Scientist: The binder covers a largely helical surface of the bacterial chaperone TorD, where leucines lie among charged and polar side chains.

The target is: MNGDKELAKLRQKYYGLFVHLFWKEPDAKFLLSLLEGITQRVEGAAKLSPLMASGWQKIRLYLEQNDPKEVEYEFVQLFIGPHKPDVLPYESYYLAGSVFQAPLAAVRGFMKEVGLEKKEGELPEPEDTLGFELEIMNWLISKQINSNDSEEEEEEWIELQTRFLKKHLLVWGPSCTQSVESAPHANFYKGAALLLRGFFEIEQQLFQGRGPQKIESLESAQRRYGKRKDWTGPVFDAVPPAVGDS

The starting minibinder is: MIIEVKLKSEGKIVTYRYDSDDVDSVSKSFAELIELMKKTNGTGTPEENEQFSKVFKEMLMRILRLMGGIPN

Structure prediction before any mutation:
């Protein structure tokens, strides 16, 4: 196994973790399993990223002091409802100011280009949710890992990861984690969001020198989609209003 | 094992040495590399950027291994 595939496997463990945390309500058994080795993870993360260390530390403190079944209710309050979730975790919301806008079509276009289809009966959320975009990365990383005899094939999968990160996930994902960190009902997910934001910073450093393009700023993307007139999307300085206030 | 990495930055050769068996040595070298990458953010030559990327990947893998695994 070459060094790029070894790093991809290490990265994939984190994408798998975040898919588990942000795709749907995580079960208590999985959450308790995170305590295994967590002191080593906190100490090691401090050498990598202060945000990741803080994230793992908050996760540890939560799980040691609280019933992990409460995390399922927290997920629902943060992202689903029943009335107004704290955070709308959709690329369309962050880039275009509401869900089901042109950014969703761009994500679907990328999926079609790479041959990825949402399975029938899979998550009912649109493909531009945080959890789904994390799974897109997980899928692309799997393709890199399973590419076999051609450095050209592996390179193509790395370039597709680069493009998805720079044009989609890293454009809005860090801002979304900040919304979760500030959300009224975030407790466990404050730690998870810090961890993910720190991980996004590592991914940014890993990919920023790759290819000719820079990671598009959220402001630039918002200008492309029309933020200038009726922006109702999130701002970094404030806890976003509950969904449906607009 | 002592690992030596030489990077060209702003016309100078900067040498990083670290003990791959010493977590604190690896961590210090990684932090210095990150600060260098921030200073050169896209201003380096293609060769300099490739060299930074290679060193960054090697150090990142080392730190991730030292952190241990994540349960399934």
């Amino acid at each position: 196994m070459n060094g790029d595939k070894e790093l991809a496997k290490l990265r994939q463990k984190y994408y798998g973790l975040f898919v588990h945390l942000f795709w749907k309500e995580p079960d208590a058994k999985f959450l308790l399993s995170l305590l295994e080795g967590i002191t080593q993870r906190v100490e090691g993360a401090a050498k990598l990223s202060p945000l990741m260390a803080s994230g793992w530390q908050k996760i540890r403190l939560y799980l040691e002091q609280n019933d992990p079944k409460e995390v399922e209710y927290e997920f629902v309050q943060l992202f689903i409802g029943p009335h107004k979730p704290d955070v709308l975790p959709y690329e369309s919301y962050y880039l275009a100011g509401s869900v089901f806008q042109a950014p969703l079509a761009a994500v679907r276009g990328f999926m079609k280009e790479v041959g990825l289809e949402k399975k029938e009966g899979e998550l009912p959320e649109p493909e531009d949710t945080l959890g789904f975009e994390l799974e897109i990365m997980n899928w692309l990383i799997s393709k890199q890992i399973n590419s076999n005899d051609s450095e050209e094939e592996e390179e193509e999968w790395i370039e597709l990861q680069t493009r998805f990160l720079k044009k989609h996930l890293l454009v809005w994902g860090p801002s979304c984690t900040q919304s979760v960190e500030s959300a009224p009902h975030a407790n466990f997910y404050k730690g998870a969001a810090l961890l993910l934001r720190g991980f996004f910073e590592i991914e940014q450093q890993l990919f920023q020198g790759r290819g000719p393009q820079k990671i598009e700023s959220l402001e630039s993307a918002q200008r492309r989609y029309g933020k200038r007139k009726d922006w109702t999307g999130p701002v970094f300085d404030a806890v976003p209003p509950a969904v449906g206030d607009s | 094992m002592i690992i030596e990495v030489k990077l060209k930055s702003e016309g100078k050769i900067v040498t990083y040495r670290y003990d791959s068996d010493d977590v604190d040595s690896v961590s210090k070298s990684f932090a210095e590399l990150i600060e260098l990458m921030k200073k050169t953010n896209g201003t380096g030559t293609p060769e300099e950027n490739e060299q930074f990327s290679k060193v960054f990947k090697e150090m990142l893998m080392r730190i991730l291994r030292l952190m241990g695994g994540i349960p399934n």

How do they meet?

Colleague: Mainly through two binder helices. The first lies against target Lys47 and Leu48, and the second also reaches target Leu7, Leu10 and Leu206. Every structure, gain, loss and tie here is computed, not measured.

Scientist: What does F52L do, in the second helix?

Colleague: It gives a better predicted binder and becomes the running best. Neither phenylalanine nor the smaller leucine holds a target contact there. Binder Met67 gains packing against target Arg41, so the benefit may be indirect.

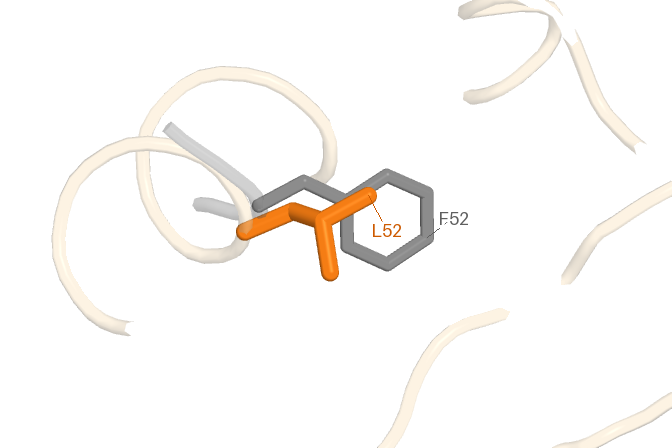
F52L has no target residue near enough to draw; close-ups show old side chains in gray, new ones in orange and target residues in blue. Only one of the repeated predictions is pictured each time, with dashes for its possible hydrogen bonds; the text counts only contacts that most of the models share.

Scientist: And N72I, at the binder's tail?

Colleague: The score is about level, so Asn72 stays. The asparagine only grazes target Phe30, while isoleucine rests against both it and target Lys13, to no evident benefit.

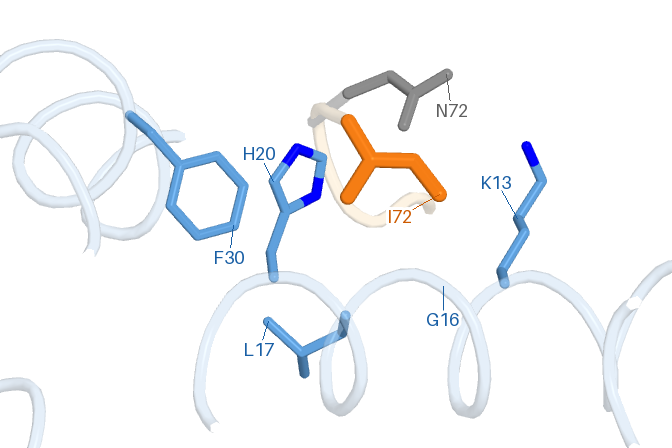
N72I is shown with target Lys13, Leu17, His20 and Phe30.

Scientist: What about R65V, in the second helix?

Colleague: It ties with the running best and is not kept. Valine still meets target Leu10 but loses arginine's salt bridge to target Glu6, which suggests that bridge is dispensable.

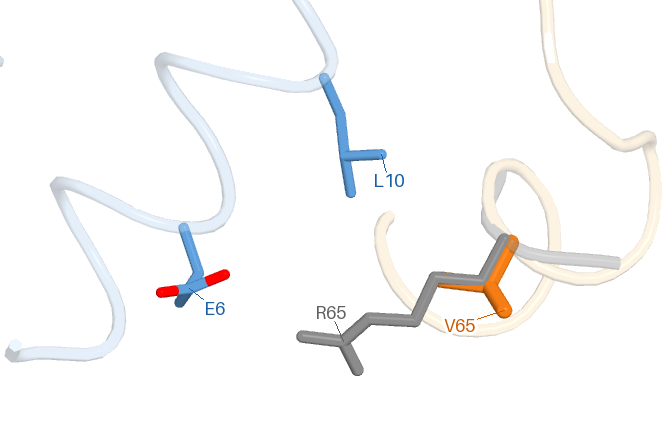
R65V appears beside target Glu6 and Leu10.

Scientist: Suppose F30Y, F56Q and I63Y come together, across both helices.

Colleague: That candidate is inferior by the score. Both tyrosines keep contact with target Leu48, and binder Tyr63 adds hydrogen bonds to the backbone of target Gly44 and Ala45. Binder Gln56 trades packing against target Gln205 and Leu206 for a hydrogen bond to the former's backbone. Polar groups may suit this greasy patch poorly, but no single swap can be blamed.

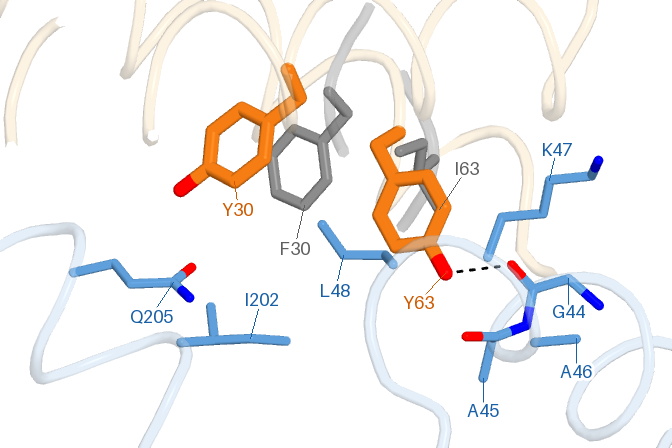
I63Y and F30Y are shown with target Gly44, Ala45, Leu48 and Ile202.

Scientist: How do K57S, M61I and I63D fare, all in the second helix?

Colleague: They make a far poorer predicted binder, with no reliable placement from which to read new contacts. Beforehand, binder Lys57 pairs with target Asp4, binder Met61 meets target Glu6, Leu7 and Leu10, and binder Ile63 meets target Leu48. Removing a salt bridge and setting a charge beside leucine could both hurt.

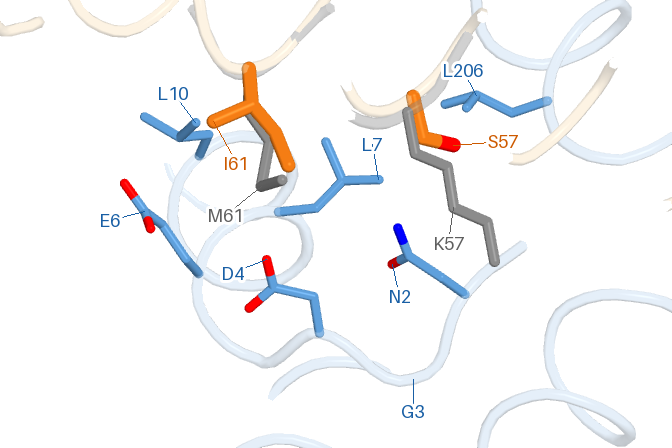
M61I and K57S are shown with target Asp4, Glu6, Leu7, Leu10 and Leu206.

Scientist: And L66M, late in that helix?

Colleague: There is no real change, so Leu66 remains. Either residue hydrogen-bonds to target Gln40 through its backbone, which needs no particular side chain.

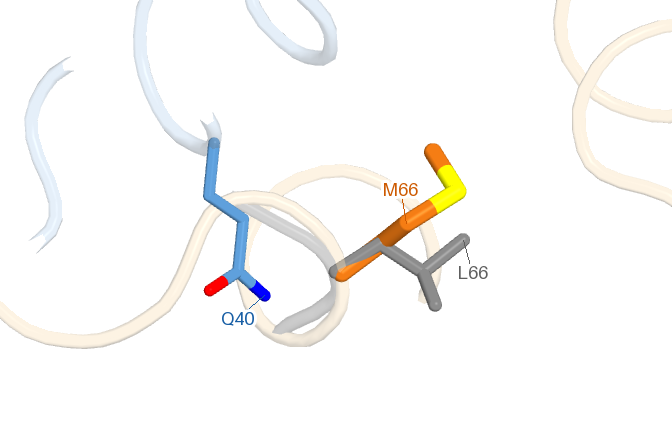
L66M appears beside target Gln40.

Scientist: What happens with M37Y, in the first helix?

Colleague: It is a poorer predicted binder. Methionine only brushes target Gln205 and Gln208, whereas tyrosine lies against both and its backbone bonds to the latter. Those added contacts don't explain the loss.

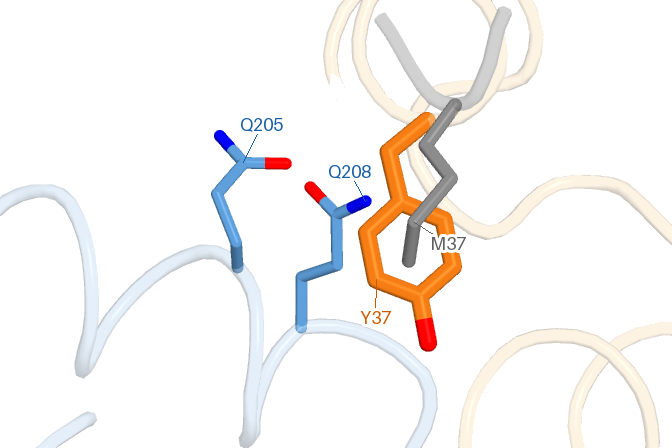
M37Y is shown with target Gln205 and Gln208.

Scientist: What of G44N, in the loop between the binder's helices?

Colleague: This candidate is superior by the score and becomes the running best. Neither residue steadily touches the target, and binder Met67 loses its contact with target Arg41. The interface offers no clear reason, though replacing a flexible glycine might alter the loop.

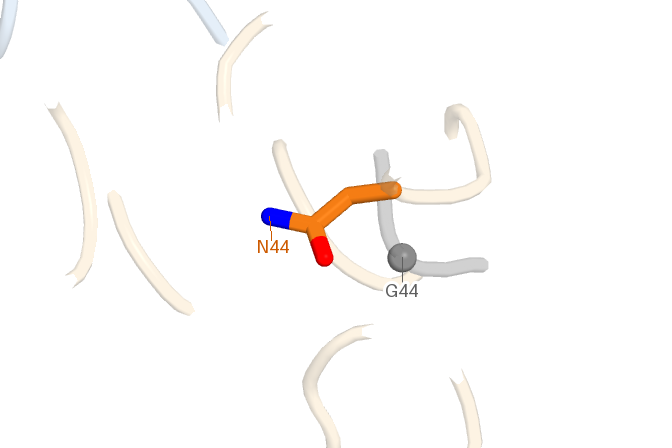
G44N is shown with the old binder laid onto the new pose and no target residue in range.

Scientist: Does K12E, in the second strand, matter?

Colleague: The score hardly moves, and Lys12 stays. The charge reverses at a position with no lasting target contact either way.

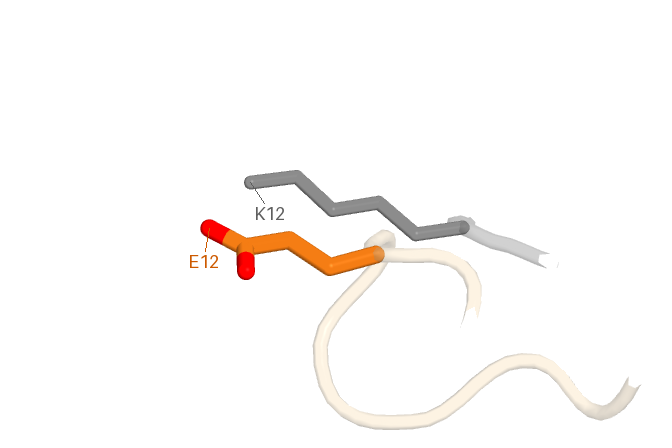
K12E has no target residue close enough to draw.

Scientist: And I63K, in the second helix?

Colleague: It is far inferior by the score. Isoleucine sits against target Leu48; lysine still reaches it and bonds to the backbone of target Lys47. But binder Ser27, Phe30 and Leu60 lose their packing against target Lys47, Ile202 and Leu48, respectively. A charge here probably unsettles the hydrophobic cluster.

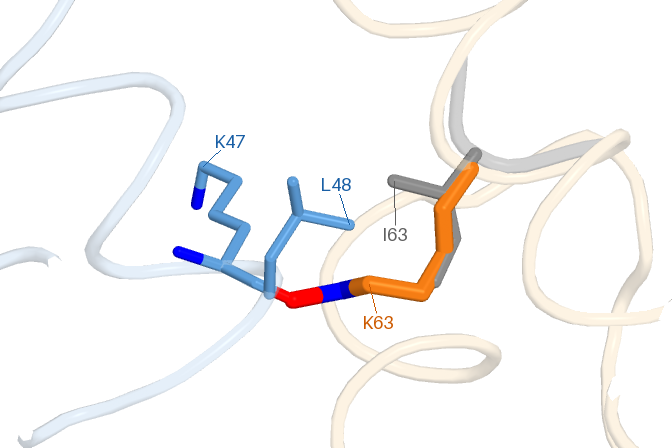
I63K appears beside target Lys47 and Leu48.

Scientist: What about S53L and L60F in that helix, with N72W at the tail?

Colleague: The result is a much poorer predicted binder, and its position shifts. Binder Leu53 exchanges serine's hydrogen bonds to the backbone of target Gln205 and Gly209 for packing against target Leu206 and Arg210. Binder Phe60 reaches target Leu7 and Leu10 as well as Leu48, and binder Trp72 spreads over a patch including target Tyr14 and Trp56. The bulk may spoil the fit, but the swaps aren't separated.

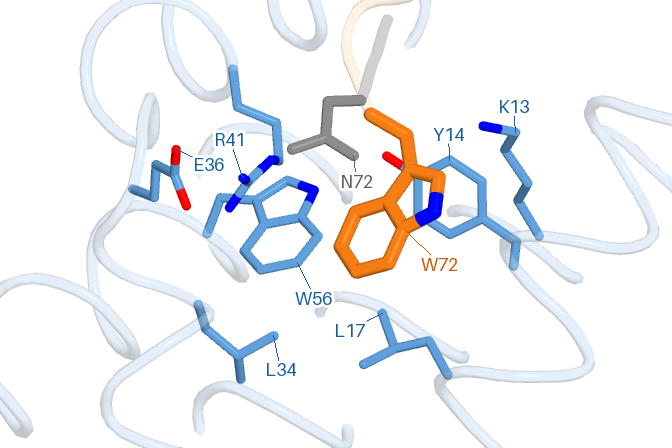
N72W is shown with target Lys13, Tyr14, Leu17, Arg41 and Trp56.

Scientist: How does M61W do, also in the second helix?

Colleague: By the score, it is inferior. Tryptophan meets target Glu6 and Leu7 just as methionine does, while binder Phe30 loses target Ile202. The large ring may nudge the binder without finding new partners.

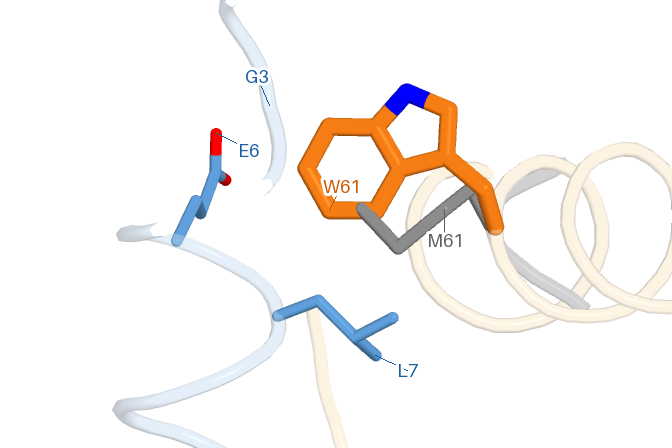
M61W appears with target Gly3, Glu6 and Leu7.

Scientist: And M37Q, back in the first helix?

Colleague: It comes out about even, so Met37 stays. Both side chains lie against target Gln205, although the binder shifts and its Met61 loses target Glu6.

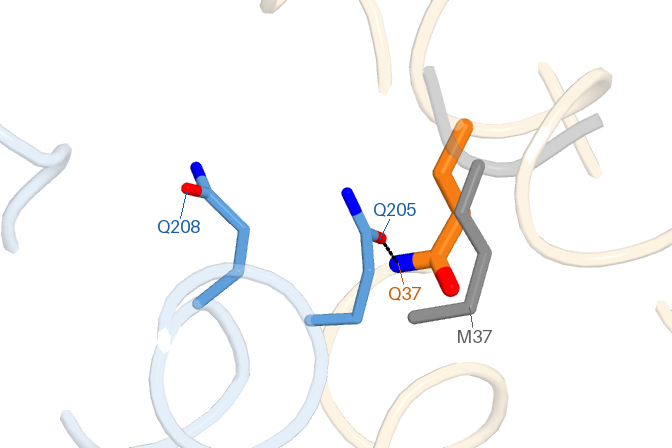
M37Q is shown beside target Gln205 and Gln208.

Scientist: What does M67L do, at the end of the second helix?

Colleague: It yields a better predicted binder and is carried forward. Leucine, like methionine, meets target Gly44 and Lys47. Elsewhere, binder Lys38 gains target Glu201 and binder Phe30 loses target Ile202, leaving the cause unclear.

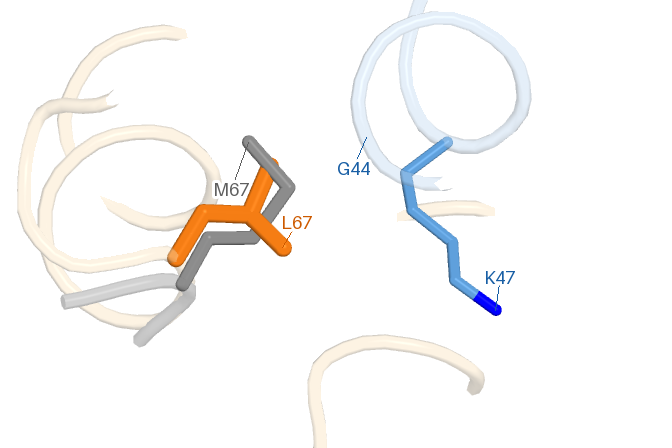
M67L appears with target Gly44 and Lys47.

Scientist: Take A31L and I34G in the first helix, with G42N in the following loop.

Colleague: Together they are superior by the score, and all join the running best. Binder Leu31 reaches target Leu48, which alanine does not. Binder Ile34 only skims target Leu48 and Glu201, whereas glycine's backbone bonds to target Gln205. Binder position 42 keeps its backbone bond to target Lys214. Fuller cover of the leucine and a closer helix approach are plausible, but no swap earns the credit alone.

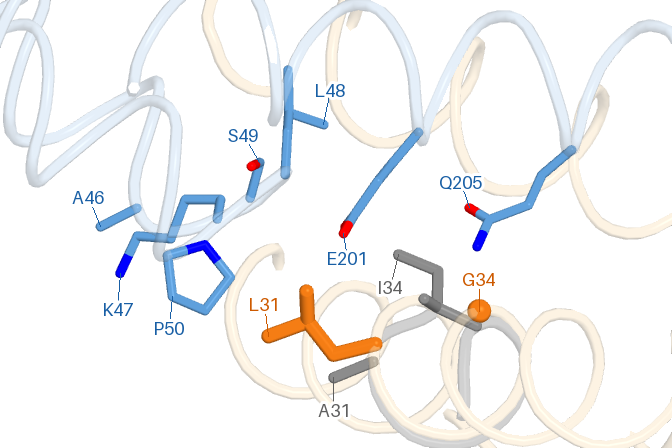
A31L and I34G are shown with target Leu48, Pro50, Glu201 and Gln205.

Scientist: And Y16F, in the second strand?

Colleague: It is essentially a tie, so Tyr16 remains. With or without its hydroxyl, the ring has no persistent target contact.

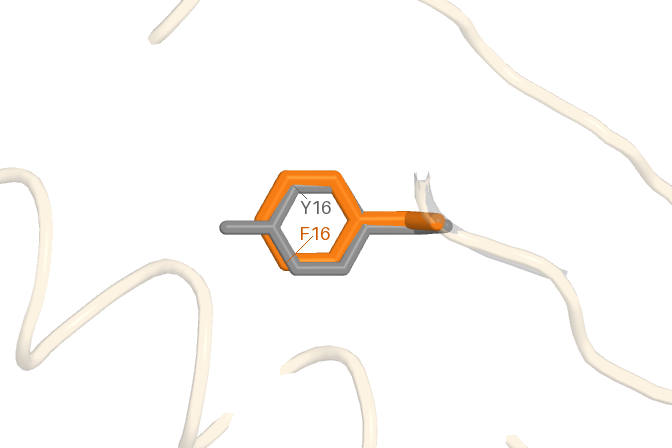
Y16F is shown with no target residue in range.

Scientist: What about L67S?

Colleague: The score is about the same, and Leu67 stays. Serine gives up packing against target Gly44 and Lys47, only grazing the latter, and binder Arg65 loses its bridge to target Glu6. That argues against hydrophobic packing as the reason for leucine's earlier gain.

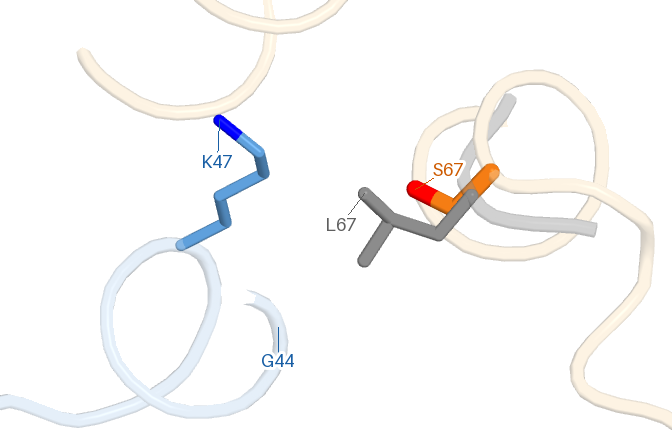
L67S appears beside target Gly44 and Lys47.

Scientist: How about N42Y in the loop, with Q51E and M61L in the second helix?

Colleague: That candidate roughly matches the running best and is not kept. Binder Tyr42 replaces the backbone bond to target Lys214 with packing, and bonds to the backbone of target Ile215. Binder position 51 stays out of steady contact, while Leu61 meets target Gly3 instead of Leu7. The effects could be small or could cancel.

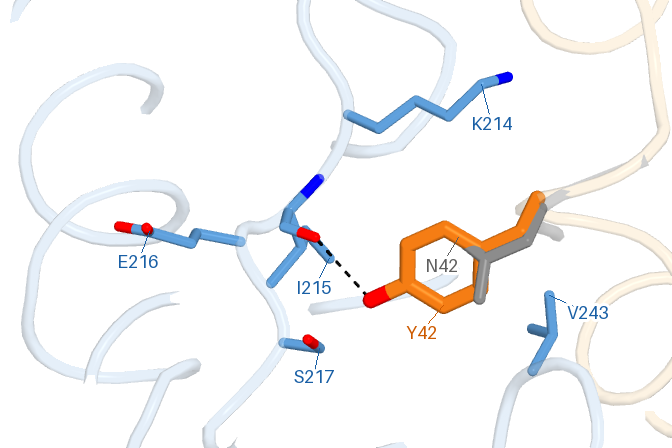
N42Y is shown with target Lys214, Ile215 and Glu216.

Scientist: Which design is best overall?

Colleague: The one carrying A31L, I34G, G42N, G44N, F52L and M67L. It is a far better predicted binder than the start, with a confidently modelled interface.

Its sequence is: MIIEVKLKSEGKIVTYRYDSDDVDSVSKSFLELGELMKKTNNTNTPEENEQLSKVFKEMLMRILRLLGGIPN

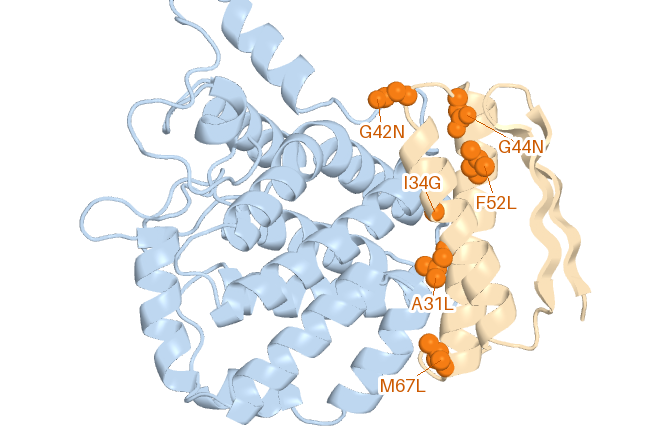
The final complex shows the target in pale blue, the binder in pale orange and side chains that differ from the start as orange spheres.

Scientist: So what does this target want from a binder?

Colleague: The predictions favor hydrophobic side chains around target Leu48, supplied by binder Phe30, Leu31, Leu60 and Ile63. Binder Phe56 covers target Ile202 and Leu206, while binder Met61 and Leu64 cover target Leu7 and Leu10.

Around that core, binder Asp24, Lys38 and Lys57 form salt bridges with target Lys47, Glu201 and Asp4, respectively. The binder's small Ser27, Gly34 and Ser53 provide hydrogen bonds, though none of these polar contacts is tested alone. Binder positions 65 and 67 tolerate quite different side chains.

The predictions disfavor charge at binder position 63, tyrosine at 37, tryptophan at 61, and combined bulk at 53, 60 and 72. They favor keeping the hydrophobic core intact over simply adding contacts at its edges.